Nanobody variants against a DUF4873 protein

This site posed a problem of mixed chemistry: a binder had to cover aliphatic and aromatic side chains on the target's strands while also accommodating charged groups and exposed backbone nearby. The target was a DUF4873 domain-containing protein from Nocardiopsaceae, and the binder was a 126-residue nanobody. All structures and binding outcomes described here were computed rather than measured.

Target sequence: MSGFDDDEEEYRGEVALTPLGADGEPVAEPVAARCHVAGHFSPLTGDYRWSGRLSASPGVTAAYEDGVRTVLIRTPGGDEGVATLAGPDLWGGHPVSGVGTPPYPVPRIDLGDLLD

Starting nanobody: EVQLVESGGGLVQPGGSLRLSCAASGFTFISDFEYWVRQAPGKGLEWVATILSGNGYTYYVDSVKGRFTISRDNAKKSLYLQMNSLRAEDTAVYYCARKTLGYDYDTGSPILRDYRGQGTLVTVSS

Modelled complex:
């Protein structure tokens, strides 16, 4: 469908979410959830941005109700990303968004190596 | 207190090299990214290079690909820009910068905090 890498820079599946405190330290045990996140790098702004949604999970909603607003998302491959956690929508899911390293591999060839 | 301090700028001939350094302190988030921007005389800010802190992947503006290398040293909390094969159009004030994701409880919204150093001048001239 899409002609380029935006479909390849995503993750759908199980994750572990670690609630984070104000200084980025873990403040509680990880919570299991399912998520779909996707992102891209923008050369115009120099930012990698990613976002998506966690499916409904009582553990995630409990963490949100306890005041958690930032989480570390870890995928089974071991990649991690920090996201903000929004409140539940009408279906109980939680939007998430991050800037910087996504919780999935970004397969890239270094363009400097290709552009001698 | 969050601080970014650049160093390593100077005057260099075309074809020469410089290595810029940026010392960072006061950052506590485990996932953020670091980048260099530059401002040539009479021009706006131009993004140059980004490194993602968590996976080390790098991105470059087309005009510097193959000549510049961004890197970091996690233990020293330092960011570097190795600039080779310098050209006159690379003349600019170079700023190191960092973005961190946080949450602003006063507004109830995510906030992207953007930090930038004072800059270091690079002049490429015969």
């Amino acid at each position: 469908m899409s002609g380029f890498d935006d479909d390849e820079e995503e993750y759908r599946g199980e994750v572990a979410l670690t609630p984070l405190g104000a200084d980025g330290e873990p403040v509680a045990e990880p919570v299991a959830a399912r998520c779909h996140v996707a992102g891209h790098f923008s050369p115009l702004t120099g930012d990698y941005r990613w976002s998506g949604r966690l499916s409904a999970s009582p553990g995630v909603t409990a963490a949100y109700e306890d005041g958690v607003r930032t989480v570390l998302i870890r995928t089974p491959g071991g990649d991690e990303g920090v996201a903000t956690l929004a409140g539940p929508d009408l279906w109980g899911g939680h939007p998430v968004s991050g800037v910087g390293t996504p919780p999935y591999p970004v397969p890239r060839i270094d363009l400097g190596d290709l552009l001698d | 207190e969050v601080q970014l301090v650049e160093s390593g700028g100077g005057l260099v001939q075309p074809g020469g090299s410089l290595r810029l350094s940026c010392a960072a302190s006061g950052f506590t988030f485990i996932s953020d990214f670091e980048y260099w921007v530059r401002q040539a005389p009479g021009k706006g800010l131009e993004w140059v290079a980004t490194i993602l802190s968590g996976n080390g992947y790098t991105y470059y503006v087309d005009s510097v690909k193959g000549r510049f290398t961004i890197s970091r040293d996690n233990a020293k909390k330092s960011l570097y820009l190795q600039m080779n094969s310098l050209r006159a159009e690379d003349t600019a004030v170079y700023y190191c910068a960092r973005k961190t994701l946080g949450y602003d409880y006063d507004t109830g919204s995510p906030i992207l905090r953007d930090y930038r150093g004072q800059g270091t001048l690079v002049t490429v001239s015969s």

Numbering runs sequentially along each chain, without an antibody scheme. In the starting model, CDR1 lay against target Asp23, Val82 and Val99. CDR2 and framework Trp47 covered target Phe41 and its neighbours, with CDR2 extending to Thr101, while CDR3 reached target Arg69, Thr84 and Val99. Each trial made one replacement in the baseline, meaning the best design up to that point.

The first trial changed binder Leu101 to Ile in CDR3, where the leucine rested on target Ala83, Thr84 and Gly98. According to the structural model, binding was essentially unaffected, and the baseline stayed. Isoleucine only grazed target Val82 and Val99, which suggested that the leucine's packing had contributed little.

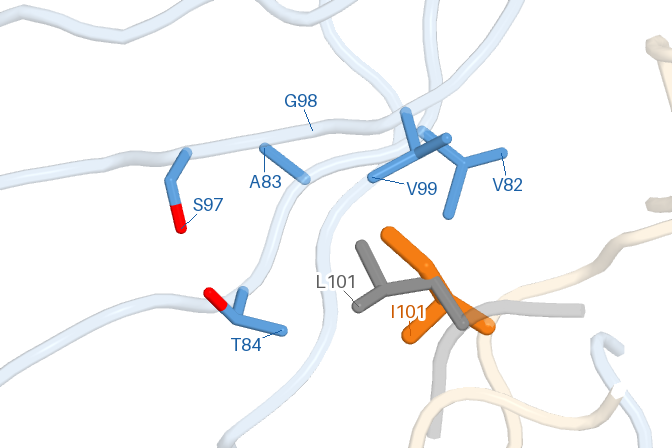
Binder Leu101 (gray) to Ile (orange), with target Val82, Ala83, Thr84, Gly98 and Val99 among the residues in blue. Dashes in these pictures mark polar contacts in a single prediction; the text counts only contacts that most of the models share.

Next came Ser109 to Glu, at a CDR3 position with no stable hold on the target. Predicted affinity went up, and this variant became the baseline. The glutamate formed a salt bridge with target Arg69, probably because it offered both the reach and the negative charge that serine lacked.

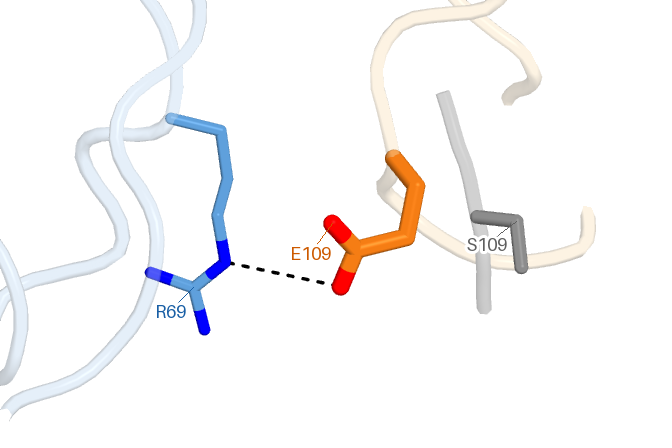
Binder Ser109 to Glu beside target Arg69, with the old binder superposed on the new pose.

In CDR2, Asn55 to Ser shortened a side chain that lay against target Thr101. The variant was predicted to be far worse than the baseline and was dropped. Serine scarcely reached Thr101; elsewhere, binder Tyr57 gained contact with target Pro105, and binder Pro110 lost target Arg69. Position 55 seemed to need enough length to cover the threonine, although the distant changes may have shared in the cost.

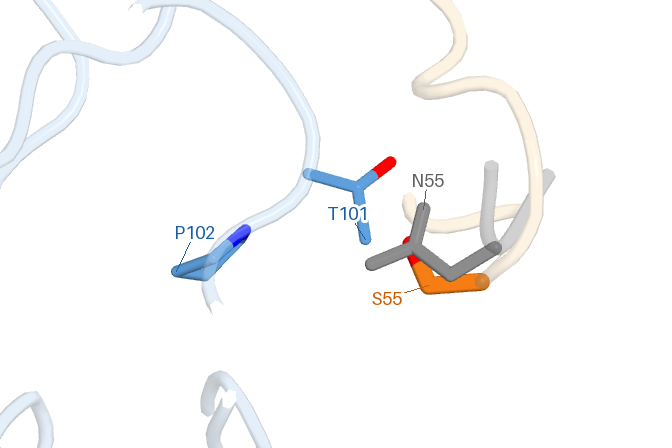
Binder Asn55 to Ser, with target Thr101 and Pro102.

Ile30 to Phe put a ring into CDR1 where the baseline's isoleucine touched target Ala22 and Gly24. The modelled binder held the target less firmly, so isoleucine was kept. Phenylalanine sat against target Leu20 and Val82 instead. The larger side chain may have fitted poorly beside the target loop, with its strand contacts failing to compensate.

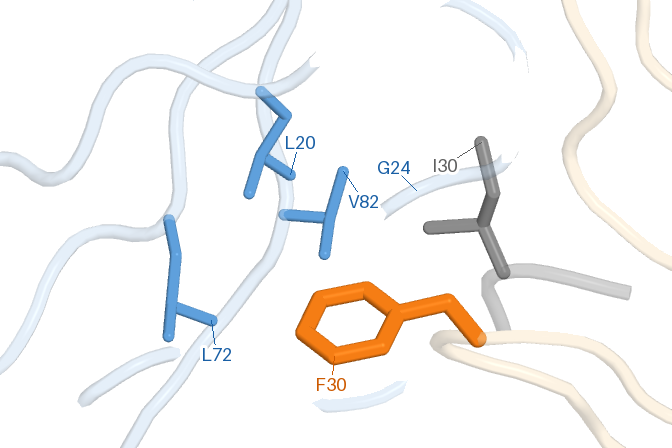
Binder Ile30 to Phe among target Leu20, Gly24, Leu72 and Val82, with the old binder superposed on the new pose.

Tyr59 to Phe removed the hydroxyl from a CDR2 ring that leaned on target Phe41. This seemed to diminish computed affinity, and tyrosine stayed. The new ring still met Phe41 and also touched target Val106, so lost packing did not explain the result. The hydroxyl may have suited partly polar surroundings, though no hydrogen bond to the target was evident.

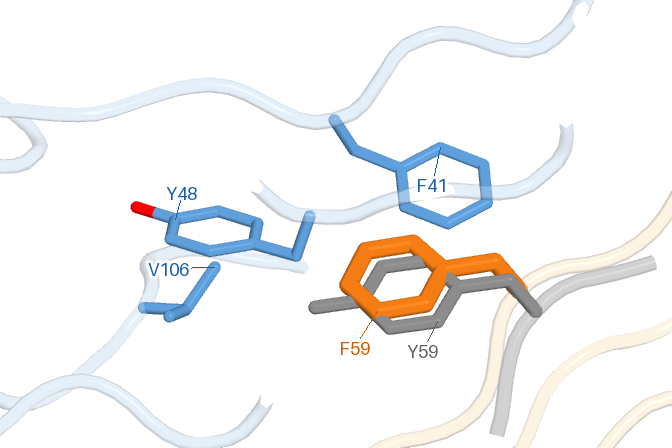
Binder Tyr59 to Phe, with target Phe41, Tyr48 and Val106.

The following trial changed Leu112 to Ile, at a CDR3 position in contact with target Val99. Expected affinity was reduced, and the replacement was set aside. Isoleucine still touched Val99, but the pose shifted: binder Leu101 gained target Ala83, binder Tyr103 moved from target Ala22 to Arg69, and binder Pro110 lost that arginine. Branching closer to the backbone may have changed how the whole loop was seated.

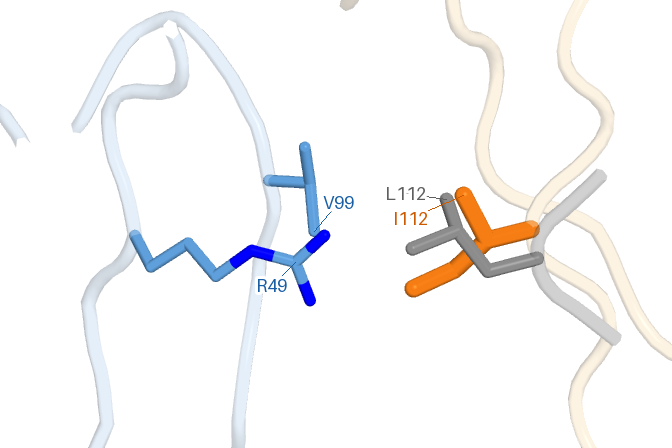
Binder Leu112 to Ile, with target Arg49 and Val99.

Gly54 to Thr added a side chain in CDR2, where the glycine backbone made a hydrogen bond to target Thr101. The model indicated decreased binding, so glycine was retained. Threonine lost that bond and made no lasting contact of its own. A plausible reason was that the turn needed a backbone conformation that is easy for glycine and awkward for a beta-branched residue.

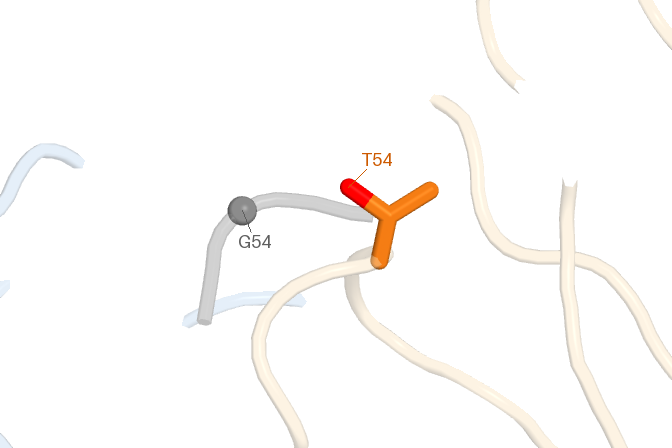
Binder Gly54 to Thr, with the old binder superposed on the new pose and no target residue near enough to draw.

Asp32 to Leu exchanged a CDR1 carboxylate, which had no consistent target partner, for a hydrocarbon. Computed affinity rose, and Leu32 joined Glu109 in the baseline. The leucine settled on target Val99, and the backbone of binder Asn55 gained a hydrogen bond to target Thr101. Binder Ser31 and Tyr105 lost their contacts with target Val82 and Ala22, respectively. Covering the valine with a nonpolar group, perhaps helped by the added bond, apparently outweighed those losses.

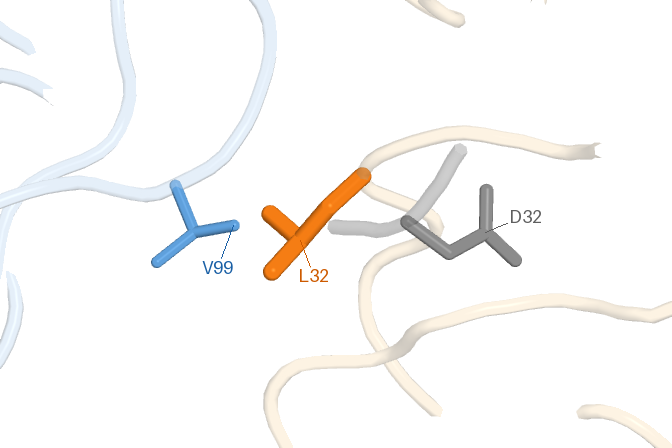
Binder Asp32 to Leu, with target Val99.

Also in CDR1, Phe29 to Gly removed a large side chain that did not steadily engage the target. The prediction was better than for the baseline, and Gly29 was carried forward. Its backbone formed a hydrogen bond with target Asp23. Removing the ring, or adding flexibility, presumably let the main chain approach the target loop.

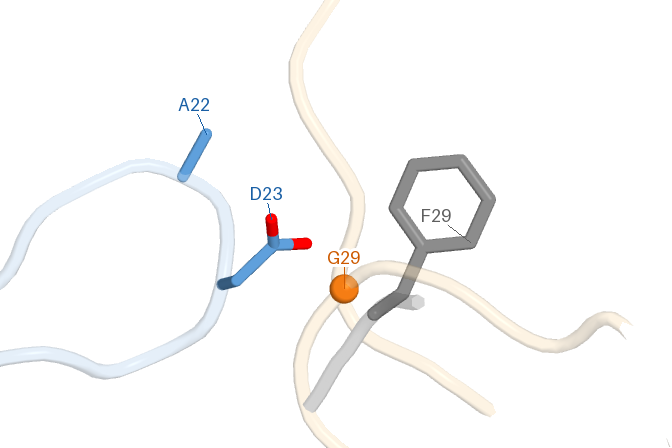
Binder Phe29 to Gly, with target Ala22 and Asp23.

Phe33 to Ala trimmed another CDR1 ring, this one lying across target Asp47 and Val99. In the model the binder held the target about as firmly, and the baseline kept phenylalanine. Alanine made no sustained contact, but binder Thr50 now packed against target Gly46, while binder Lys99 touched target Asp47 and hydrogen-bonded to the backbone of target Thr45. These neighbours may have made up for the missing ring.

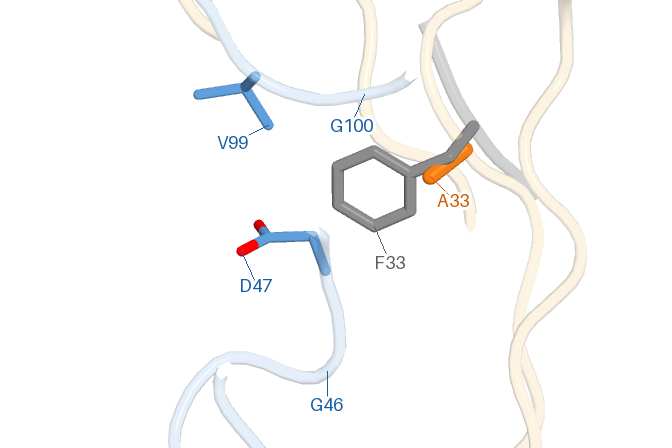
Binder Phe33 to Ala, with target Gly46, Asp47, Val99 and Gly100.

Asn55 to Met revisited the CDR2 residue that now met target Thr101 through both packing and a backbone hydrogen bond. The replacement appeared to leave predicted affinity intact and was not adopted. Methionine preserved the packing. The backbone bonds from binder positions 54 and 55 disappeared, while binder Ser53 formed one to the same threonine. Taken with the serine result, this suggested that reaching Thr101 mattered more than having an amide.

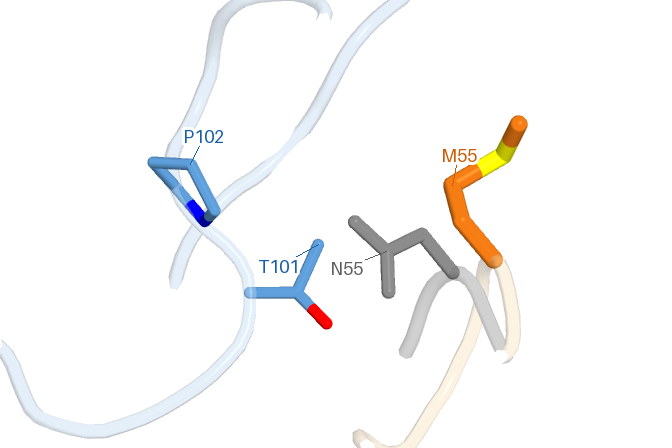
Binder Asn55 to Met, with target Thr101 and Pro102.

In CDR3, Tyr103 to Leu replaced a ring that rested on target Ala22. Modelled affinity was effectively unchanged, and tyrosine remained. Leucine touched the same alanine, so this small nonpolar contact probably did not require an aromatic partner.

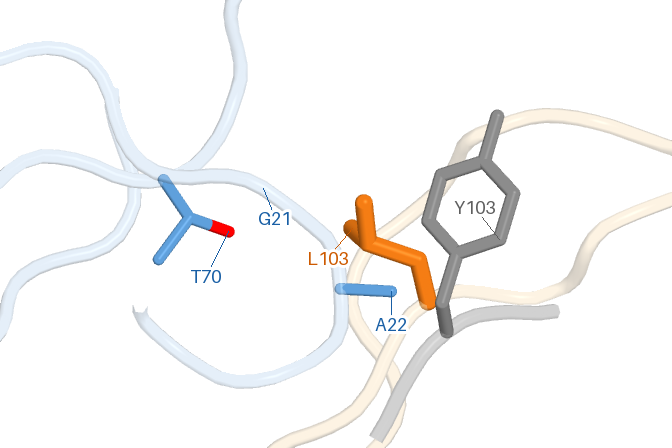
Binder Tyr103 to Leu, with target Gly21, Ala22 and Thr70.

Gly108 to His added bulk at a CDR3 position that only brushed target Arg69. By the model's account, binding was about the same, and the baseline stood. Histidine made similarly marginal contact with the arginine, as might happen if its ring pointed mostly into solvent.

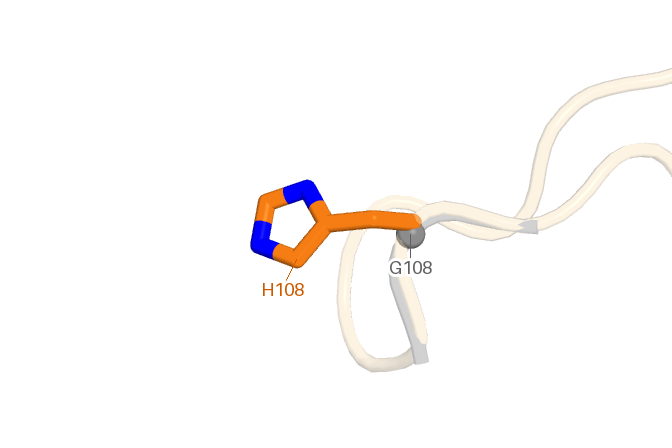
Binder Gly108 to His, with no target residue close enough to be shown.

Tyr59 to His placed a smaller, more polar ring at the CDR2 contact with target Phe41. Predicted affinity went down, and tyrosine was again kept. Histidine still lay against Phe41, so the contacts alone gave no explanation. Since phenylalanine had also fallen short, the position may have depended on tyrosine's combination of a broad ring and a polar tip.

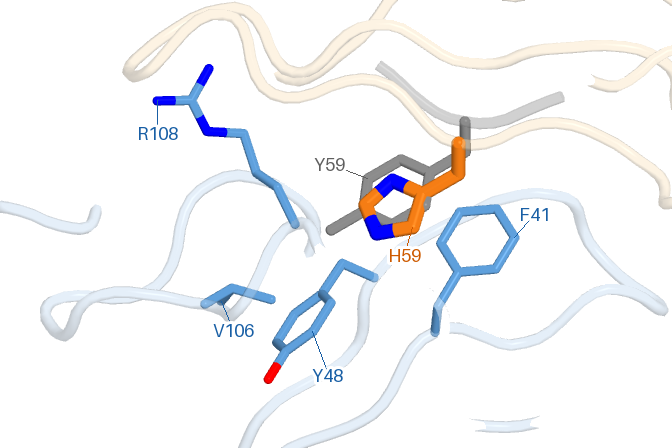
Binder Tyr59 to His, with target Phe41, Tyr48, Val106 and Arg108.

Leu32 to Thr put a shorter, partly polar side chain where the CDR1 leucine covered target Val99. The computed result was worse than the baseline, which retained leucine. Threonine still touched the valine but probably buried it less well. Together with the original aspartate, it pointed to a preference for a sizeable nonpolar group here.

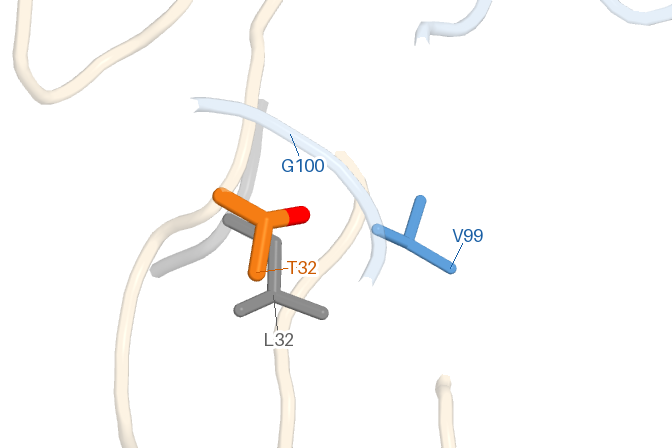
Binder Leu32 to Thr, with target Val99 and Gly100.

The best design overall carried Ser109 to Glu, Asp32 to Leu and Phe29 to Gly. It ranked far above the starting nanobody in the predictions, and its interface was modelled with confidence.

Final nanobody: EVQLVESGGGLVQPGGSLRLSCAASGFTGISLFEYWVRQAPGKGLEWVATILSGNGYTYYVDSVKGRFTISRDNAKKSLYLQMNSLRAEDTAVYYCARKTLGYDYDTGEPILRDYRGQGTLVTVSS

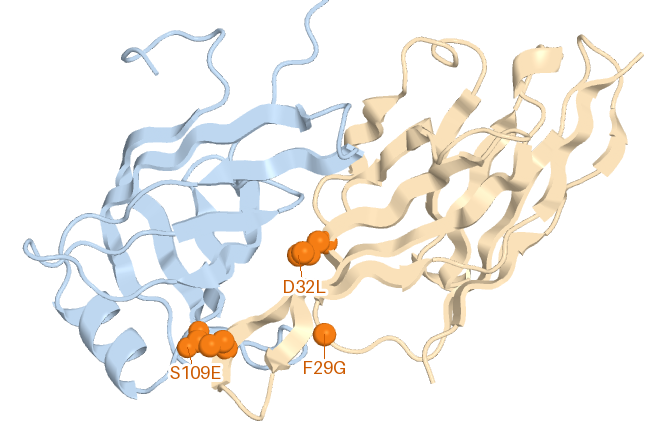
The whole final complex, with the target in pale blue, the binder in pale orange and the side chains that differ from the start as orange spheres.

For this target, the predictions favored a binder with leucine at position 32 over target Val99, glutamate at 109 opposite target Arg69, and glycines at 29 and 54, whose backbones bonded to target Asp23 and Thr101. They also favored a side chain at binder position 55 long enough to lie on Thr101, either asparagine or methionine, and tyrosine at 59 against target Phe41. Binder Trp47 and Thr50 shared that aromatic patch, and binder Leu52 met target Tyr48, but none of these was varied. Binder positions 33, 101, 103 and 108 each tolerated the one alternative tried.

The binder changes that the predictions argued against were, above all, shortening residue 55 to serine, and also a polar residue at 32, phenylalanine at 30, phenylalanine or histidine at 59, and beta-branching at 54 or 112. Several of these kept the original contact partner and still lowered predicted binding, so the shape and polarity of a side chain seemed to matter as well as what it touched.